The target was a TGS domain-containing protein from the unclassified Parcubacteria group.

Target sequence: MGLVPDSALDVLIKKSYELLGLITFFTTGADETRAWTLKKGMTAPQAGGAIHSDFEKKFIKAEVINWQTLSEAGPPRLGEAGGFSQAKEKGLLRIEGKEYIIQDGDVIVIKHGV

Starting minibinder: DEDDKTKSVTFRDKNGKPLLEFIADKDGVFLRKYKDDGTYKEYDPNKDDSGEALKVLEELEKYAEKDEIDMVLNQ

Modelled complex:
Amino acid sequence: MGLVPDSALDVLIKKSYELLGLITFFTTGADETRAWTLKKGMTAPQAGGAIHSDFEKKFIKAEVINWQTLSEAGPPRLGEAGGFSQAKEKGLLRIEGKEYIIQDGDVIVIKHGV
Amino acid sequence: DEDDKTKSVTFRDKNGKPLLEFIADKDGVFLRKYKDDGTYKEYDPNKDDSGEALKVLEELEKYAEKDEIDMVLNQ
Repeated sequence: MGLVPDSALDVLIKKSYELLGLITFFTTGADETRAWTLKKGMTAPQAGGAIHSDFEKKFIKAEVINWQTLSEAGPPRLGEAGGFSQAKEKGLLRIEGKEYIIQDGDVIVIKHGV
Repeated sequence: DEDDKTKSVTFRDKNGKPLLEFIADKDGVFLRKYKDDGTYKEYDPNKDDSGEALKVLEELEKYAEKDEIDMVLNQ
């Protein structure tokens, strides 16, 4: 929200999220990067559940990086929407377990069972 | 517990009529778009594959650009 001039609407939405205790996290893959809303204080399995109900129950681990750190890792490679593979090669991804509390701006990949 | 309480932020026009509301409860977050007759339609921002919730938010922008909107926190 601080990198571009904020519209009046962006300011109101940001304030509403702060008042309601909400955060935004992201998923990224071959096709797109997508934003998700969670209540502040929710765990990585719970974030997985917001993506798909099976991901909470089948949670194994999360690969996590802040969106700003990801943007600094390098341009996306062919076949992906973000620079996640470059961040992984540089050792910038954190591996987090079931007790990790998702933070605003986290970009995650949920590793789950079948 | 305070985490179990429903909280909301209501946006109203200058006449006090509700336009839109963000609601957070123990189960999640959703939006209400109010109609002129006081009824509303609800949207889940995490399941907005059709883009309808985004369109609702864009409609609110017209009021915000004119400074014709009041924001009210309800706990």

All structures and binding outcomes here were predicted by computer, and none was measured.

The first step made F22N/L73V on two binder strands, where F22 had rested against the target's Y17 and L73 against its L19. The model said the pair weakened the interface. It could not place the variant reliably, perhaps because both edits removed nonpolar surface facing the target's helix.

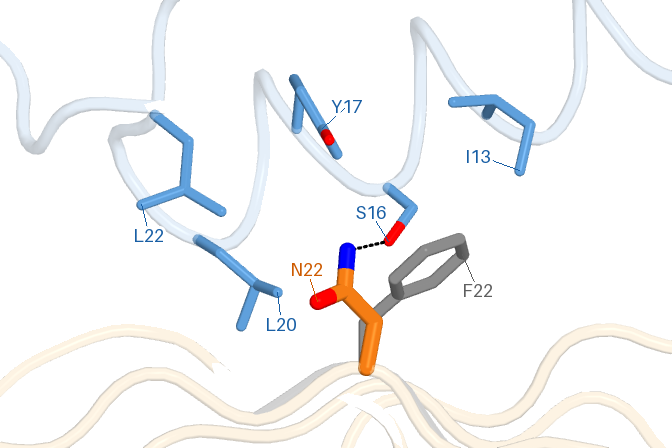
F22N near target Y17 and L20, with the old side chain gray, the new one orange and target residues blue. Here and below, any dashes link polar atoms that lie close in one sampled model; the description keeps to bonds found in a majority of the models.

Next came A64R, at a binder helix position that lay against target A8. Modelled with the target, this variant seemed a weaker binder. Its pose was uncertain, and a long, charged arginine probably fitted poorly where a methyl group had sufficed.

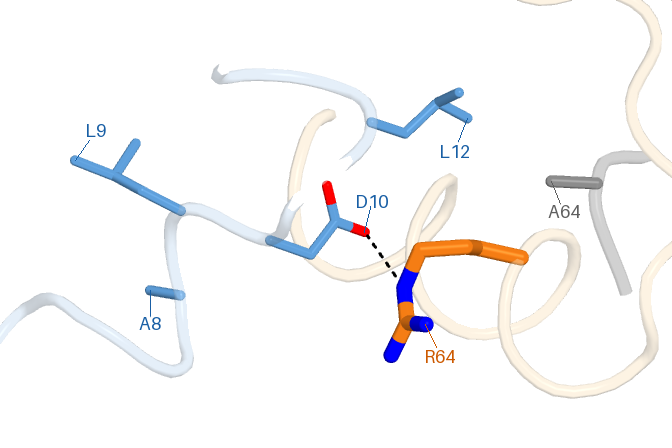
A64R beside target A8, L9, D10 and L12.

F22I replaced the ring that met target Y17 with a branched aliphatic side chain. It rendered the binder more potent in the prediction and became the running best. I22 leaned on target L20 instead, and binder F11 gained target I13. The smaller, still hydrophobic residue may have let the strands settle better against the helix.

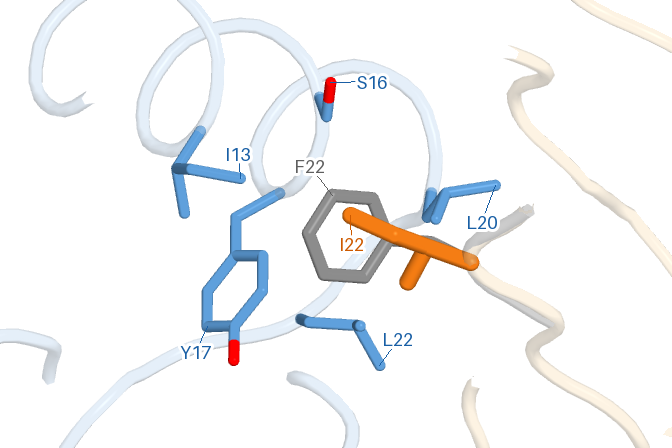
F22I among target I13, S16, Y17, L20 and L22.

D3W changed a binder loop residue whose backbone hydrogen-bonded to target K39. With this edit, predicted binding stayed about flat, and D3 was retained. The tryptophan lay against target G21 and K39, but its new contacts apparently did little more than replace the lost bond.

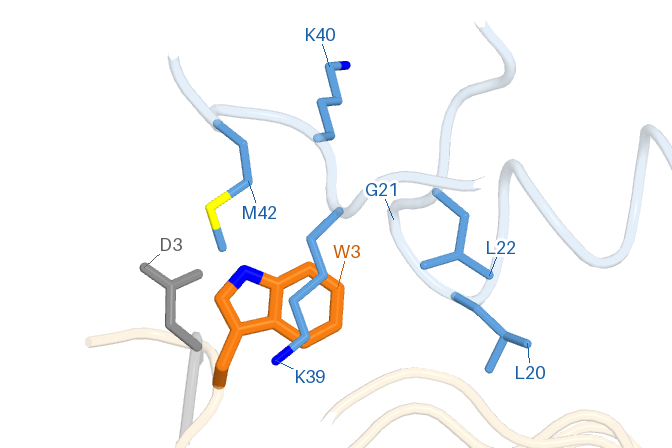
D3W near target G21 and K39.

V29R/N46W altered residues facing the target's strands. Binder V29 had touched target L22 and T37, while N46 had lain against W36 and T37 and made hydrogen bonds involving backbone atoms with R34 and T37. Predicted binding deteriorated sharply versus the running best. No dependable pose emerged. Burying a charge or crowding the hydrogen-bonded loop could each have been responsible.

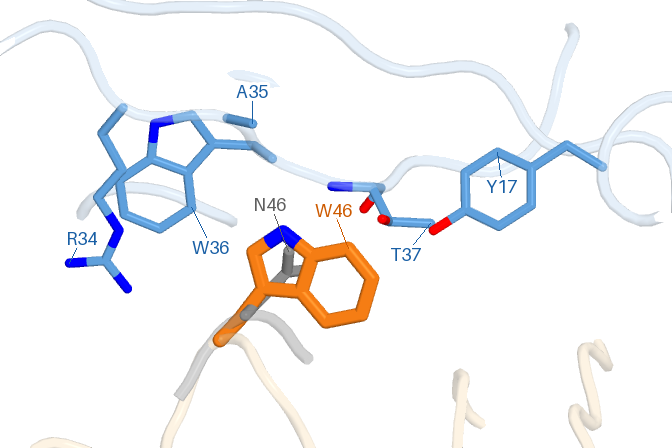
N46W, laid onto the earlier design's pose, near target R34, W36 and T37.

M71H/L73A changed neighbours on one binder strand, where M71 had covered target L12, K15 and S16, and L73 had met L19. The model said these edits greatly weakened the interface. The complex could not be modelled with confidence. A polar ring and a short alanine presumably made poor cover for the target's leucines.

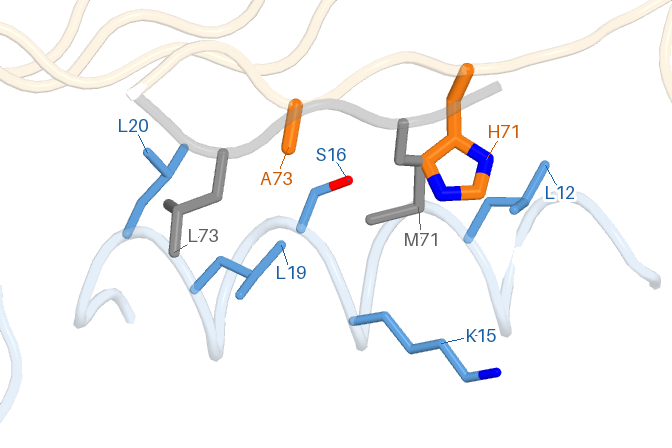
M71H/L73A opposite target L12, K15, S16, L19 and L20.

R12V/P45I changed a strand residue and a loop residue of the binder, neither in steady contact with the target. The modelled variant seemed a stronger binder, and both edits entered the running best. I45 reached target T37, V12 made no lasting contact, and binder D3 lost its bond to target K39. The added nonpolar contact was a plausible cause, though valine's preference for strands might also have helped.

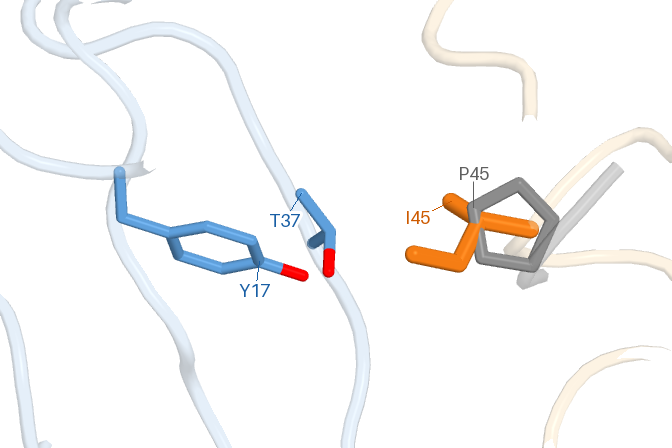
P45I with target Y17 and T37.

In E61D/I69S, the binder's helical E61 had lain along target L9, and its loop residue I69 had grazed target L12. The pair rendered the binder far less potent in the model. D61 only brushed target S7, and S69 had no stable partner. Both shorter side chains probably left target leucines less covered.

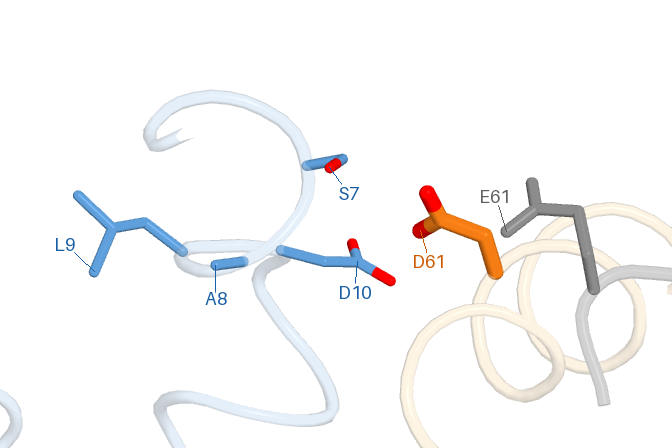
E61D near target S7, A8, L9 and D10.

L60F/E61Q edited adjacent binder helix residues that both contacted target L9. With these applied, predicted binding fell steeply. Q61 still met L9, but F60 hardly reached it, and binder I45, A64 and L73 lost target T37, A8 and L19, respectively. Such scattered losses suggested that the whole binder had shifted, possibly to accommodate the ring.

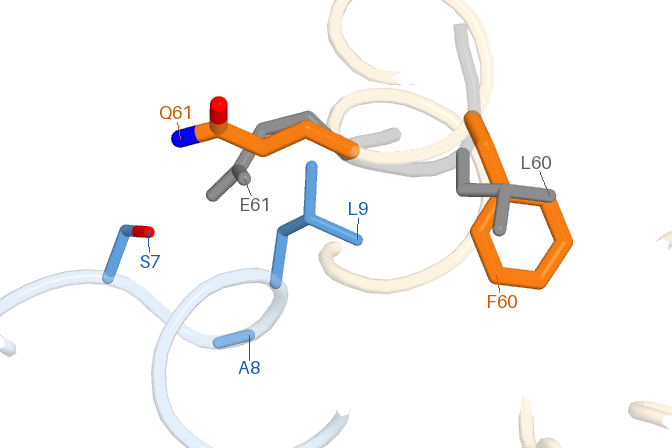
L60F/E61Q beside target S7, A8 and L9.

F11L shrank a binder strand residue that by then only skimmed target L12, I13 and S16. Predicted binding held roughly steady, so the running best kept F11. The leucine just reached target S16, while binder I69 closed on target L12 and L73 lost L19. These shifts may have cancelled out.

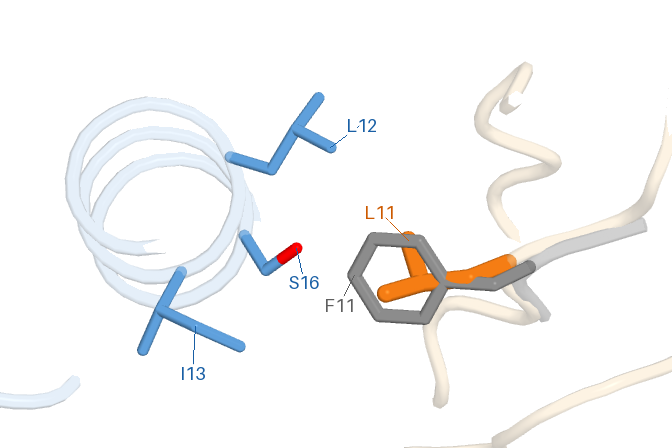
F11L facing target L12, I13 and S16.

E61V/M71D replaced the binder residues lying against target L9 and against L12, K15 and S16, respectively. The model said the interface was much weaker. It found no trustworthy arrangement. Aspartate beside target L12 was likely costly despite the nearby lysine, and valine tends to suit helices poorly, but the effects could not be separated.

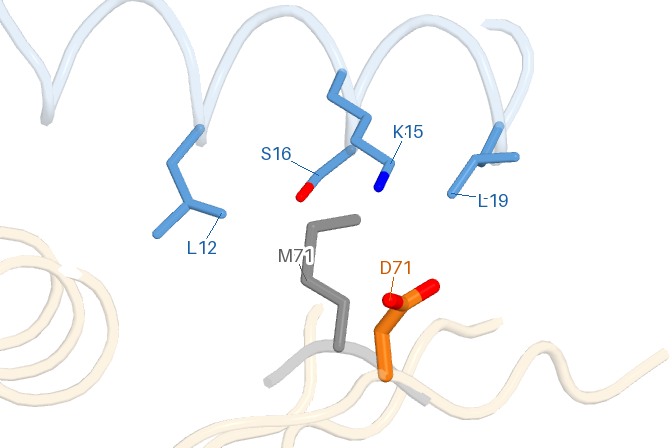
M71D near target L12, K15, S16 and L19.

K7F/V9F put rings on the binder's first strand, where K7 had lightly touched target L20 and V9 had nestled among S16, L19 and L20. In the model, this variant seemed a far weaker binder. Its placement was unreliable, possibly because the space around V9 could not hold a phenylalanine.

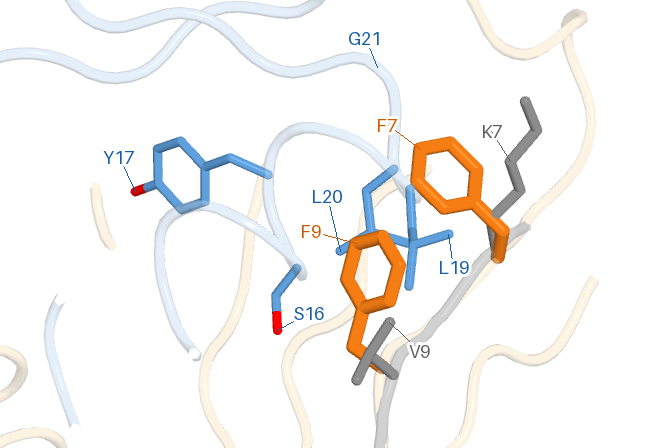
K7F/V9F, laid onto the earlier design's pose, near target S16, L19 and L20.

E61D/L73E changed the binder's partners for target L9 and L19. It rendered the binder less potent in the prediction. Both contacts survived, so the contacts alone did not explain the decline. Setting a carboxylate against target L19 may have cost favourable hydrophobic burial, and aspartate is a poorer helix former than glutamate.

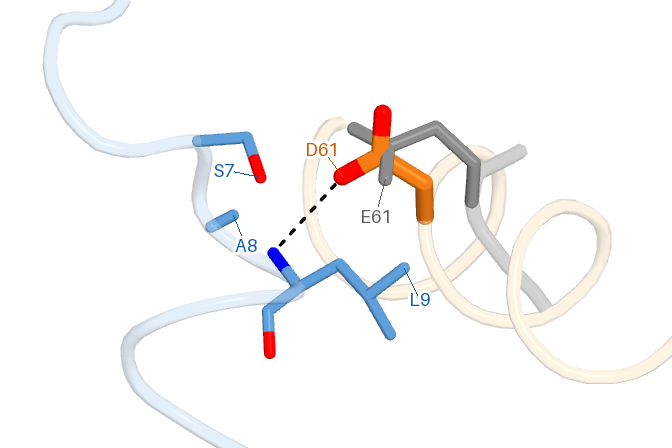
E61D with target S7, A8 and L9.

D3N/M71L combined a binder loop position that no longer held the target with the methionine over target L12, K15 and S16. With both applied, predicted binding rose, giving a new running best. N3 stayed unengaged, and L71 kept L12 and K15. Binder F11, L57 and I69 settled against target S16, L9 and L12, respectively. The compact leucine may have allowed a closer fit, though it was never tried alone.

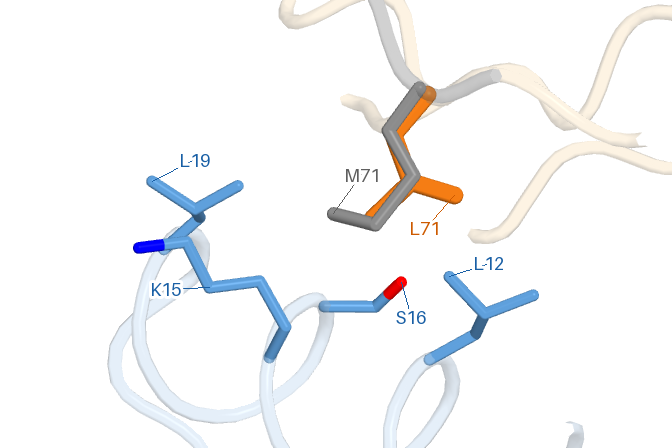
M71L opposite target L12, K15, S16 and L19.

I45N/L73W replaced the binder residues touching target T37 and L19. Predicted binding deteriorated greatly versus the running best. The model gave no credible pose. Asparagine may have given up useful nonpolar contact, while tryptophan may have been too bulky beside L19.

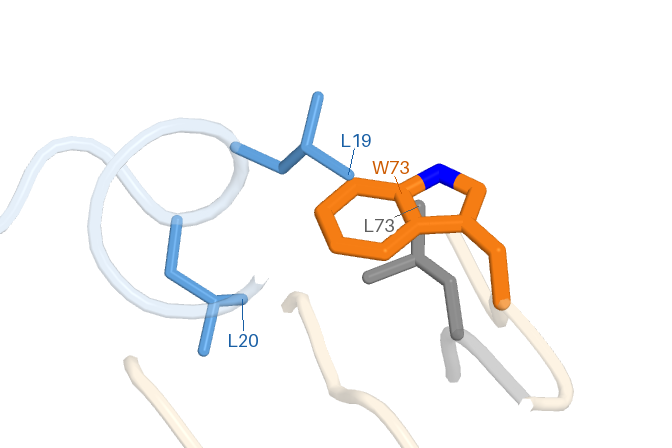
L73W beside target L19 and L20.

N3D/I22F restored two starting residues of the binder, replacing N3, which had no steady partner, and I22, which met target L20. The model said this weakened the interface. D3 grazed target K39 and F22 spread across I13, S16 and Y17, but binder F11, I45 and L57 lost target I13, T37 and L9, respectively. The ring probably made its own contacts at the expense of the wider fit, consistent with the earlier single edit.

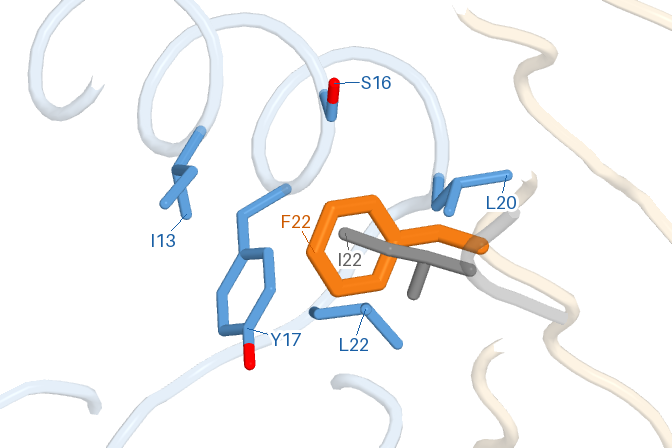
I22F among target I13, S16, Y17, L20 and L22.

The best design overall carried D3N/R12V/F22I/P45I/M71L. It had a confidently modelled interface and was predicted to bind far better than the start.

Final minibinder: DENDKTKSVTFVDKNGKPLLEIIADKDGVFLRKYKDDGTYKEYDINKDDSGEALKVLEELEKYAEKDEIDLVLNQ

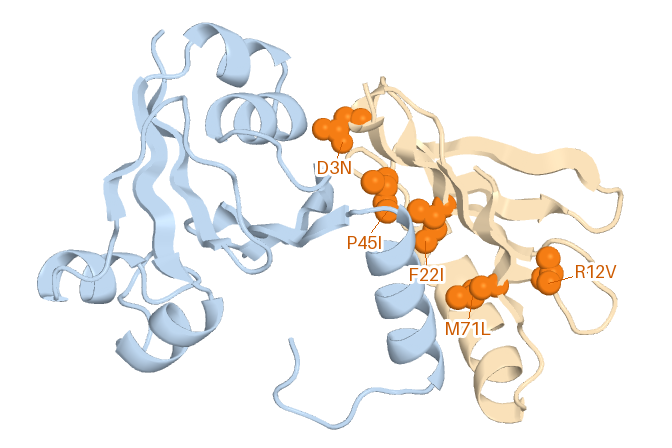
The whole final complex, with the target pale blue, the binder pale orange and side chains differing from the start as orange spheres.

The predictions favoured covering the target's helical leucines with moderately sized nonpolar side chains. Binder V9 and I22 met target L20, L73 met L19, and F11, I69 and L71 met L12. Single edits showed that isoleucine was preferred to phenylalanine at binder position 22, and that position 11 tolerated leucine. Target L9 was surrounded by binder L57, L60, E61 and A64, with the long glutamate retained at 61 and small alanine preferred to arginine beside target A8.

Along the target's strands, the favoured design combined nonpolar V29 and I45 at target T37 with polar anchors. Binder N46 hydrogen-bonded to target R34 and T37, D49 formed a salt bridge with R34, and D25 made a backbone hydrogen bond to K39. The predictions argued against bulky rings at binder positions 9, 46, 60 and 73, new charges at 29, 71 and 73, and shorter side chains at 61, 69 and 73, although each of these warnings came from paired edits.